# Editing a nanobody against an EthD domain-containing protein

The starting design is a nanobody that rests its CDR2 and CDR3 loops against an EthD domain-containing protein from leotiomyceta. Every structure and outcome here is a computer prediction, and none has been measured.

Target sequence: MTATYTNLYPREAEFNGNYYVNTHMALAAELLGPSVLVSWELYRLPDDAPFSYEIAVTWASAEARQRALESDAGQTLARDVVNFSRMPPIVMLRRPLACGGP

Starting nanobody: QVQLVESGGGLVQAGGSLRLSCAASGATIEGLSMTWFRQAPGKEREFVAAVVGGFDITTYLPSVKGRFTISRDNAKNTVYLQMSSLKPEDTAVYYCGGNYWFGAYLEEDIKYWGQGTQVTVSS

Backbone model:
Amino acid sequence: MTATYTNLYPREAEFNGNYYVNTHMALAAELLGPSVLVSWELYRLPDDAPFSYEIAVTWASAEARQRALESDAGQTLARDVVNFSRMPPIVMLRRPLACGGP
Amino acid sequence: QVQLVESGGGLVQAGGSLRLSCAASGATIEGLSMTWFRQAPGKEREFVAAVVGGFDITTYLPSVKGRFTISRDNAKNTVYLQMSSLKPEDTAVYYCGGNYWFGAYLEEDIKYWGQGTQVTVSS
Repeated sequence: MTATYTNLYPREAEFNGNYYVNTHMALAAELLGPSVLVSWELYRLPDDAPFSYEIAVTWASAEARQRALESDAGQTLARDVVNFSRMPPIVMLRRPLACGGP
Repeated sequence: QVQLVESGGGLVQAGGSLRLSCAASGATIEGLSMTWFRQAPGKEREFVAAVVGGFDITTYLPSVKGRFTISRDNAKNTVYLQMSSLKPEDTAVYYCGGNYWFGAYLEEDIKYWGQGTQVTVSS
């Protein structure tokens, strides 16, 4: 079962969205592949929010994410974070509770 | 395999100080986010302090901020929790927890746990 994590970057992080999209996530796709890293969505948050950006990252599973974090590829990606952010993200697993619509 | 071992707990009078240690093996602490949790009898385990892997960023439970300091010694592969101005309500088993890189604020994010060390603060 897939697992989606919310990554929130504080306003103080001075998040570089262009680097993130064009460099960091291209590297992530290369190193991890679609069988591990399923998808990601970048959101800009309101100017008065304590966080400036959210990335929703969907992994093949929580276990696949853990193996990635422990791998050389995952450590390479973690070291790259300083190239687009002055602060680490706050990372939280989303637990789906409900959905709806008209 | 990452292993974490806590030490330094004990009995201390209110207003006193203790330093807890969390020695890591199987990984360098540079690559780990390391978090202290505590659990008092009959209560849920609660976050106390964290230091994030790869960054020089620390976070504290508000009630301990200014009294507790988390730090790391890369040469000894050890994380410390310096506790000062201790209060009876700080009495708990203190656990060291960790995971690679980012975000170990929630108990559910912790992959590696130590055995715990008892801190008892007498009035």

Numbering runs sequentially along each chain, without an antibody scheme. In CDR2, F55 lies against target V81, V82, R86, M87 and P88, while binder V52 and I57 also meet that proline. In CDR3, Y100 covers target L69 and E70, W101 meets target Q75 and A78, and F102 sits on target V81, P88 and P89. Binder N99 and Y112 hydrogen-bond to target Q66 and E70, respectively. This design is the current lead until a step improves on it.

## The aromatic contacts and their neighbours

What happens with F55->W, N99->L, F102->T and D109->E together? The modelled interface deteriorates. The variant has no reliable placement, so only the old contacts offer clues. Leucine cannot make the side-chain hydrogen bond to target Q66, threonine offers target V81 and P88 less surface than a ring, and tryptophan needs more room. Binder D109 has no steady contact to lose.

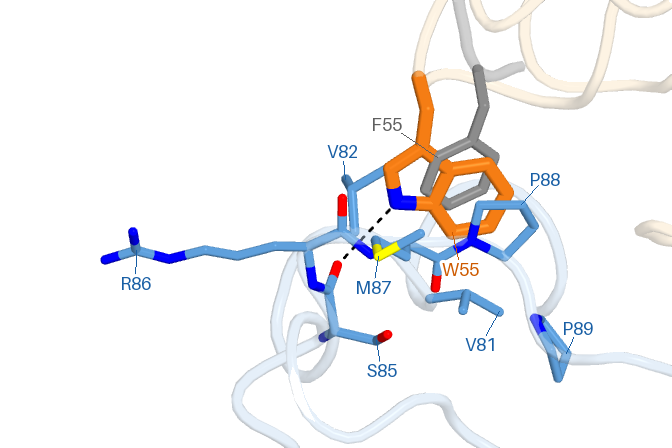
The F55->W edit beside target V81, V82 and S85 to P89, with the old side chain gray, the new one orange and target residues blue. Only one of the repeated predictions is pictured each time, with dashes for its possible hydrogen bonds; some don't hold up in repeat predictions, and the text doesn't count them.

How does the design take F55->Y, Y100->D, K111->S and Y112->S? This set is predicted to be harmful, and its position on the target is uncertain. The CDR3 edits shorten side chains that meet target Q66, L69 and E70, and the new aspartate may also repel that glutamate.

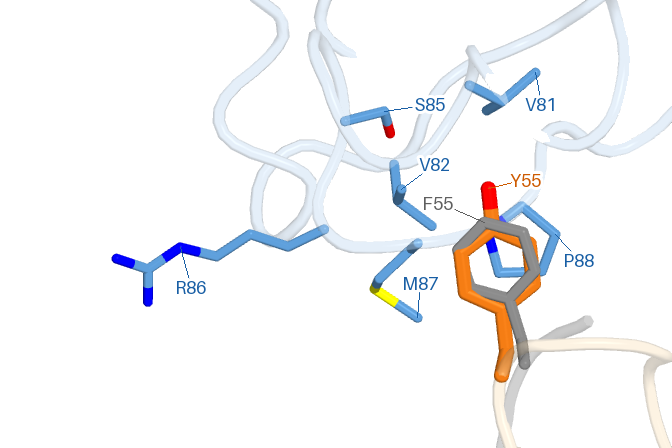
F55->Y overlaid on the earlier pose, near target V82, S85 and P88.

And Y100->S alone? It is predicted to be deleterious. Serine keeps a hydroxyl but gives up the ring lying on target L69 and E70. No dependable pose emerges, but the single edit suggests that the ring's broad surface matters here.

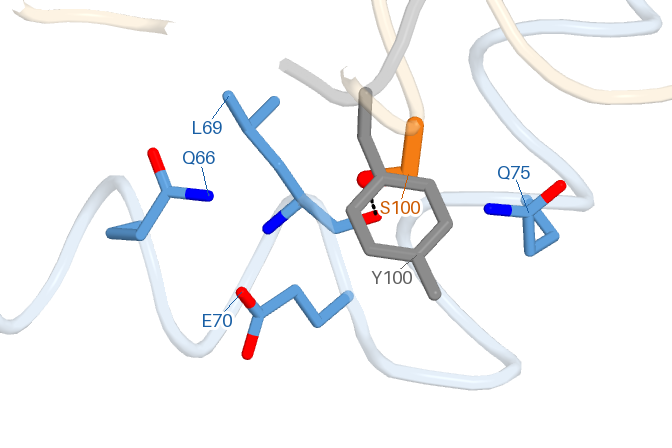
Y100->S beside target Q66, L69, E70 and Q75.

What about V52->P, D56->G, I57->T and L106->S? The modelled interface deteriorates, with no settled arrangement to inspect. In the current lead, V52 and I57 give target P88 nonpolar cover, and the isoleucine also reaches target M87; the other two positions make no steady contact. Threonine is more polar, and proline and glycine may reshape CDR2.

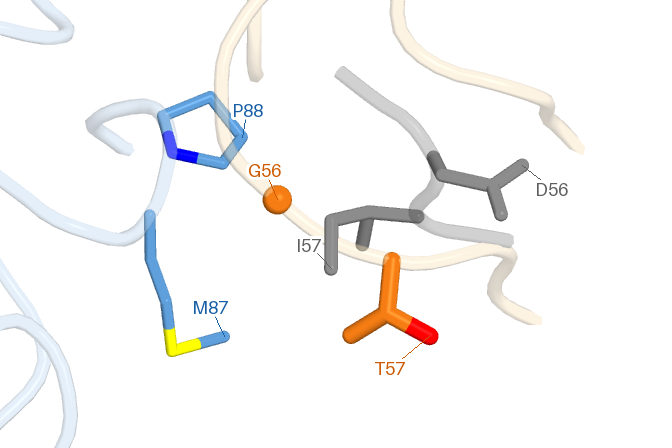
I57->T and D56->G overlaid on the earlier pose, with target M87 and P88.

What follows from G54->F and Y100->F? The pair is predicted to be beneficial and is carried forward as the current lead. Where glycine has no steady contact, F54 lies on target A78 and R79. Binder F100 keeps target L69 and E70 and adds Q75. Both rings plausibly bury helical surface, including the carbon stems of polar side chains, though their contributions cannot be separated.

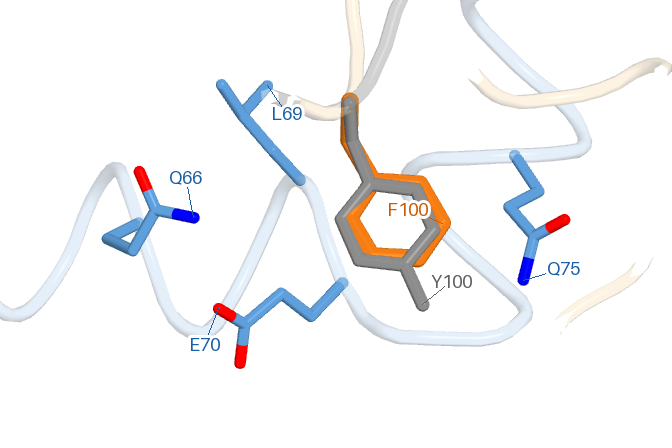
Y100->F among target Q66, L69, E70 and Q75.

Does F55->Y by itself change anything? The edit is predicted to be neutral and is not kept. Tyrosine gains a hydrogen bond to the backbone of target S85 but loses target V81, while binder W101 picks up packing and a backbone hydrogen bond at target G74. The gains and the loss may offset each other.

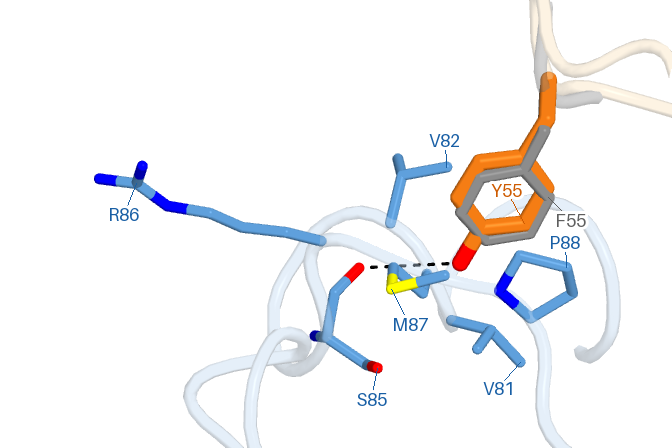
F55->Y beside target V81, V82 and S85 to P88.

How do F55->P and F100->Y fare? The modelled interface deteriorates sharply, and the nanobody cannot be placed with confidence. Proline removes the ring spanning target V81, V82 and R86 to P88, and constrains the backbone. That seems the likelier cause, since tyrosine merely restores the starting residue over target L69, but this step does not isolate either edit.

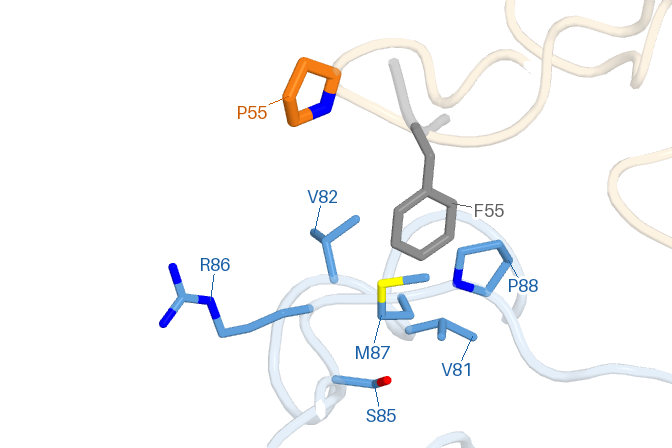
F55->P overlaid on the earlier pose, near target V81, V82, R86 and P88.

What if F102->Y comes with K111->D? The combination is predicted to be harmful. In the current lead, F102 sits among nonpolar target A78, V81, P88 and P89, and binder K111 forms a salt bridge with target E70. The new contacts are uncertain, but burying a hydroxyl and bringing two negative charges together could each be costly.

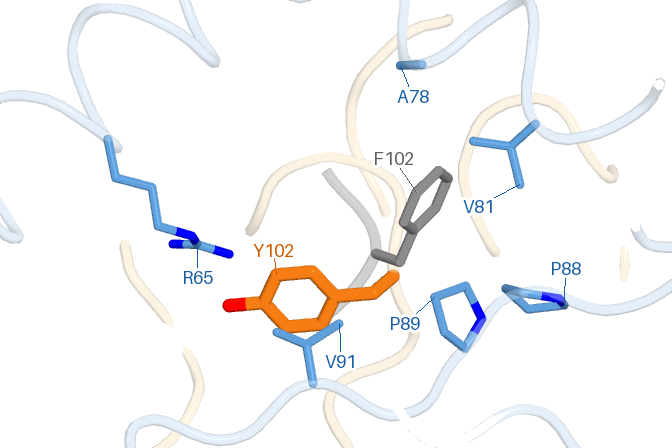
F102->Y among target A78, V81, P88 and P89.

Where do G31->P, F54->I, F55->G and F100->D take the design? They are predicted to be strongly deleterious, leaving no trustworthy pose. Binder G31 only grazes target Q75, but the three rings cover much of the site, including target L69, A78, V81 and P88. Removing them together probably sacrifices too much nonpolar packing.

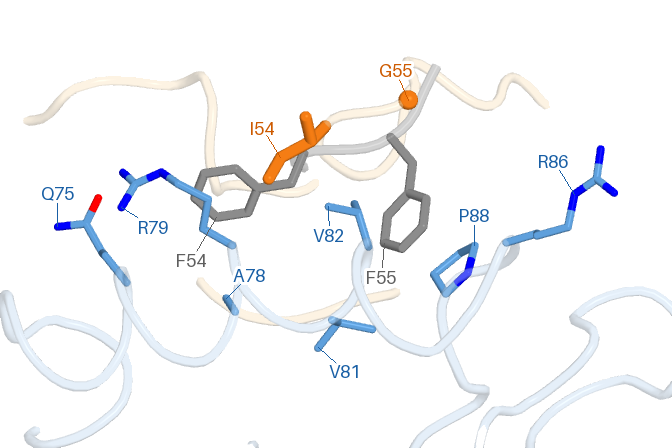
F55->G and F54->I overlaid on the earlier pose, with target A78, R79, V81 and P88.

## The CDR1 flank

What do I29->V and S33->T do? They are predicted to be harmless, but the current lead stays. Neither position holds a steady target contact before or after, which may explain why one carbon more or less matters little. Binder W101 again gains its contacts with target G74, without evident benefit.

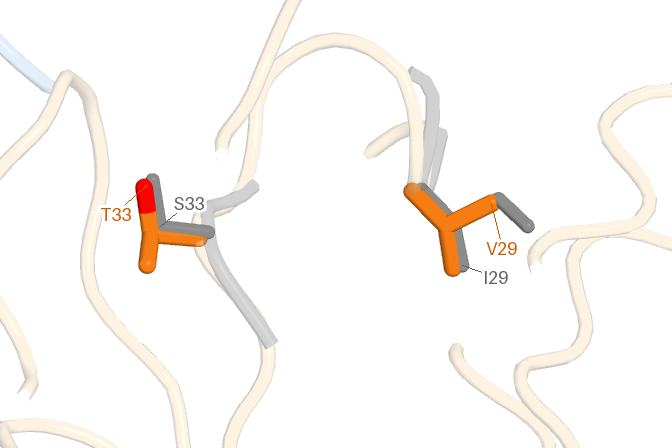
I29->V and S33->T, with no target residue near enough to draw.

## CDR3 against the helices and strand

How does the interface respond to F100->R and F102->R? It deteriorates severely in the model, and no clear placement remains. The old rings lie on target L69 and on the patch around target V81 and P88. Although acidic target E70 is nearby, flexible, charged arginines are probably poor substitutes on these largely nonpolar surfaces.

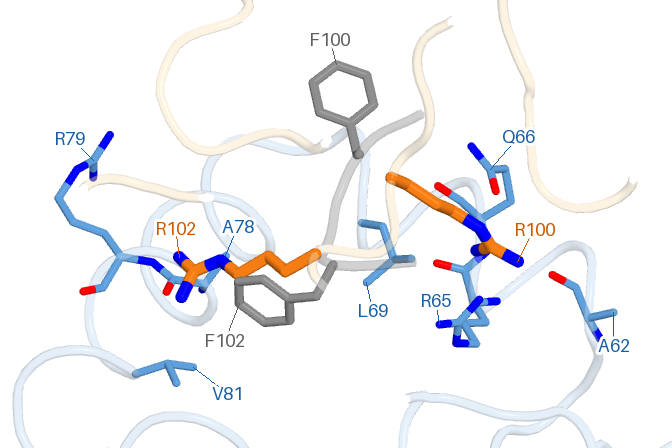
F102->R and F100->R overlaid on the earlier pose, near target R65, L69, A78 and V81.

What comes of G103->Q? It is predicted to be neutral, so the current lead is unchanged. Glycine has no steady contact, whereas glutamine hydrogen-bonds to target R65 and leans on target V91. The contacts between binder W101 and target G74 also appear. A polar group gives up water to form a hydrogen bond, which may be why extra contacts bring no net gain.

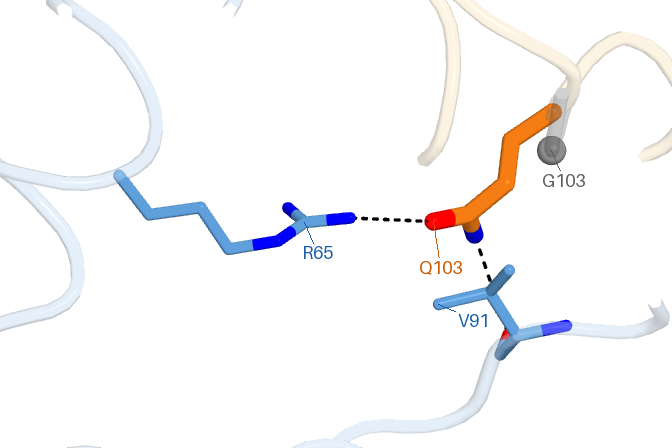
G103->Q with target R65 and V91.

And if G103->Q is joined by I29->V, L106->E and K111->R? The modelled interface improves, and all four edits enter the current lead. Binder R111 retains lysine's salt bridge with target E70 and also lies against target Q66. Binder Q103 now meets target I90 and V91, hydrogen-bonding to the latter's backbone. Positions 29 and 106 of the binder still lack steady contacts. Arginine's broader charged tip may suit this helix, but no edit can take sole credit.

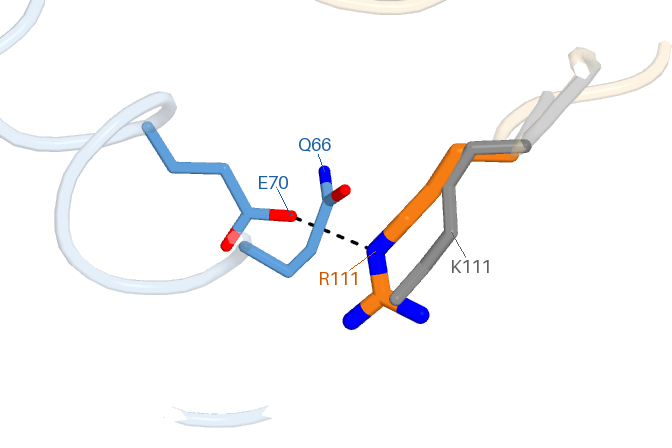
K111->R beside target Q66 and E70.

## The rings across CDR2 and CDR3

What is the effect of F55->W alone? It is predicted to be deleterious. Tryptophan keeps target V81, V82, R86, M87 and P88 and adds a hydrogen bond to the backbone of target S85, so the contacts do not explain the result. Tyrosine makes the same bond without benefit, suggesting that it is worth little here.

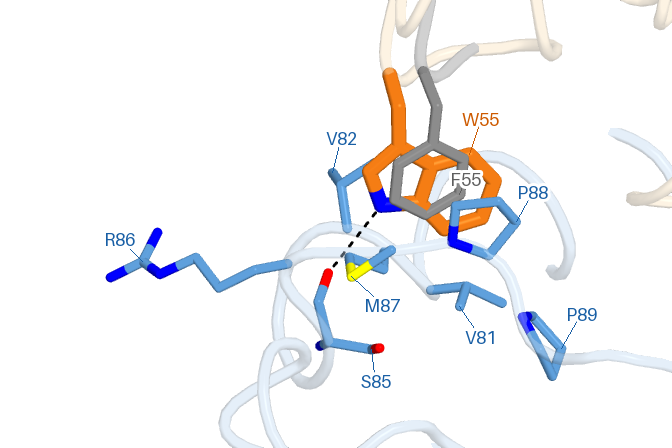
F55->W against target V81, V82 and S85 to P89.

Does Y112->H make a difference? The modelled interface holds about level, and the edit is not adopted. Histidine only brushes target E70, where tyrosine makes a hydrogen bond, and binder Q103 loses its bond to the backbone of target V91. Neither bond appears essential in this setting.

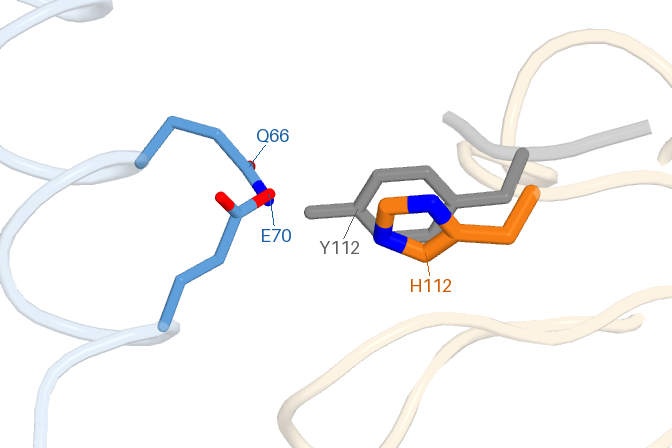
Y112->H near target Q66 and E70.

How about G31->L, I57->V, F100->I and Y112->W? Together they are predicted to be harmful. Leucine now rests on target Q75 and R79, but valine loses target M87, isoleucine keeps only target L69, and tryptophan touches target E70 without the hydrogen bond. Binder F102 also trades target A78 for V91. The losses may outweigh the added CDR1 contact.

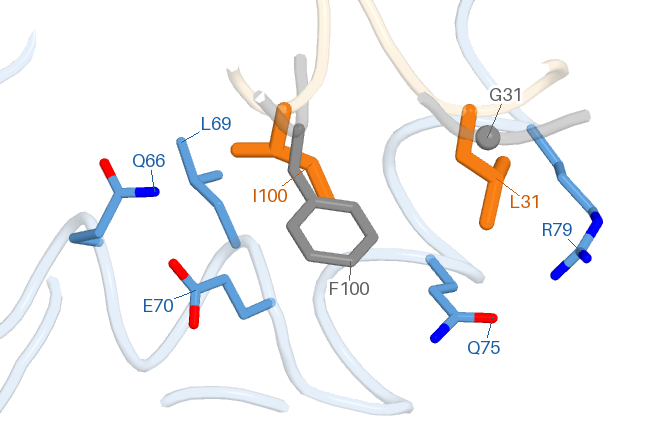
F100->I and G31->L with target L69, E70, Q75 and R79.

What does W101->G do? It is predicted to be highly beneficial and joins the current lead. The tryptophan at this stage lies on target L69 and A78, while glycine scarcely reaches the leucine. Meanwhile, binder Q103 gains a hydrogen bond to target R65. That bond also appears in a neutral step, so it is an incomplete explanation. Removing bulk and freeing the backbone may let the neighbouring F100 and F102 settle more comfortably.

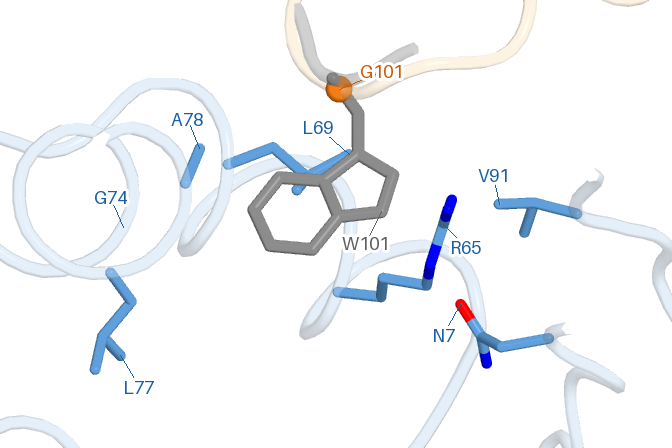
W101->G amid target R65, L69, G74, L77 and A78.

## The whole interface

This last design is the best overall, with a modelled interface far better than the starting one. It carries I29->V, G54->F, Y100->F, W101->G, G103->Q, L106->E and K111->R.

Final nanobody: QVQLVESGGGLVQAGGSLRLSCAASGATVEGLSMTWFRQAPGKEREFVAAVVGFFDITTYLPSVKGRFTISRDNAKNTVYLQMSSLKPEDTAVYYCGGNFGFQAYEEEDIRYWGQGTQVTVSS

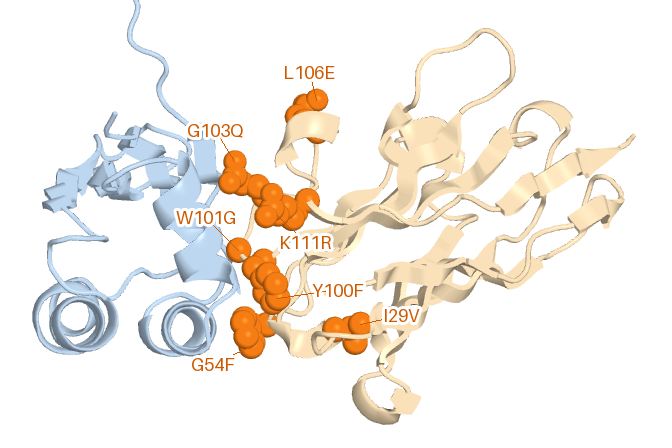
The final complex, with the target pale blue, the binder pale orange and side chains that differ from the start as orange spheres.

The predictions favor phenylalanines spread across this site: binder F54 on target A78 and R79, binder F55 on target V81, V82 and the R86 to P88 loop, binder F100 on target L69, E70 and Q75, and binder F102 on target A78, V81, P88 and P89. Nonpolar binder V52 and I57 complete the cover of target P88. Between the two CDR3 rings, glycine is strongly preferred to tryptophan.

Around this core, the favored design supplies polar partners. Binder R111 pairs with target E70, binder E30 with target R79, binder N99 with target Q66, and binder Q103 with target R65 and the V91 backbone. The binder tolerates tyrosine at 55 and histidine at 112.

Single edits argue against tryptophan at binder position 55 and serine at 100. Combined edits argue, less directly, against stripping out the core phenylalanines, replacing them with charges, or facing target E70 with an acid. Overall, the predictions favor well-fitted nonpolar rings with room to settle over simply adding bulk or hydrogen bonds.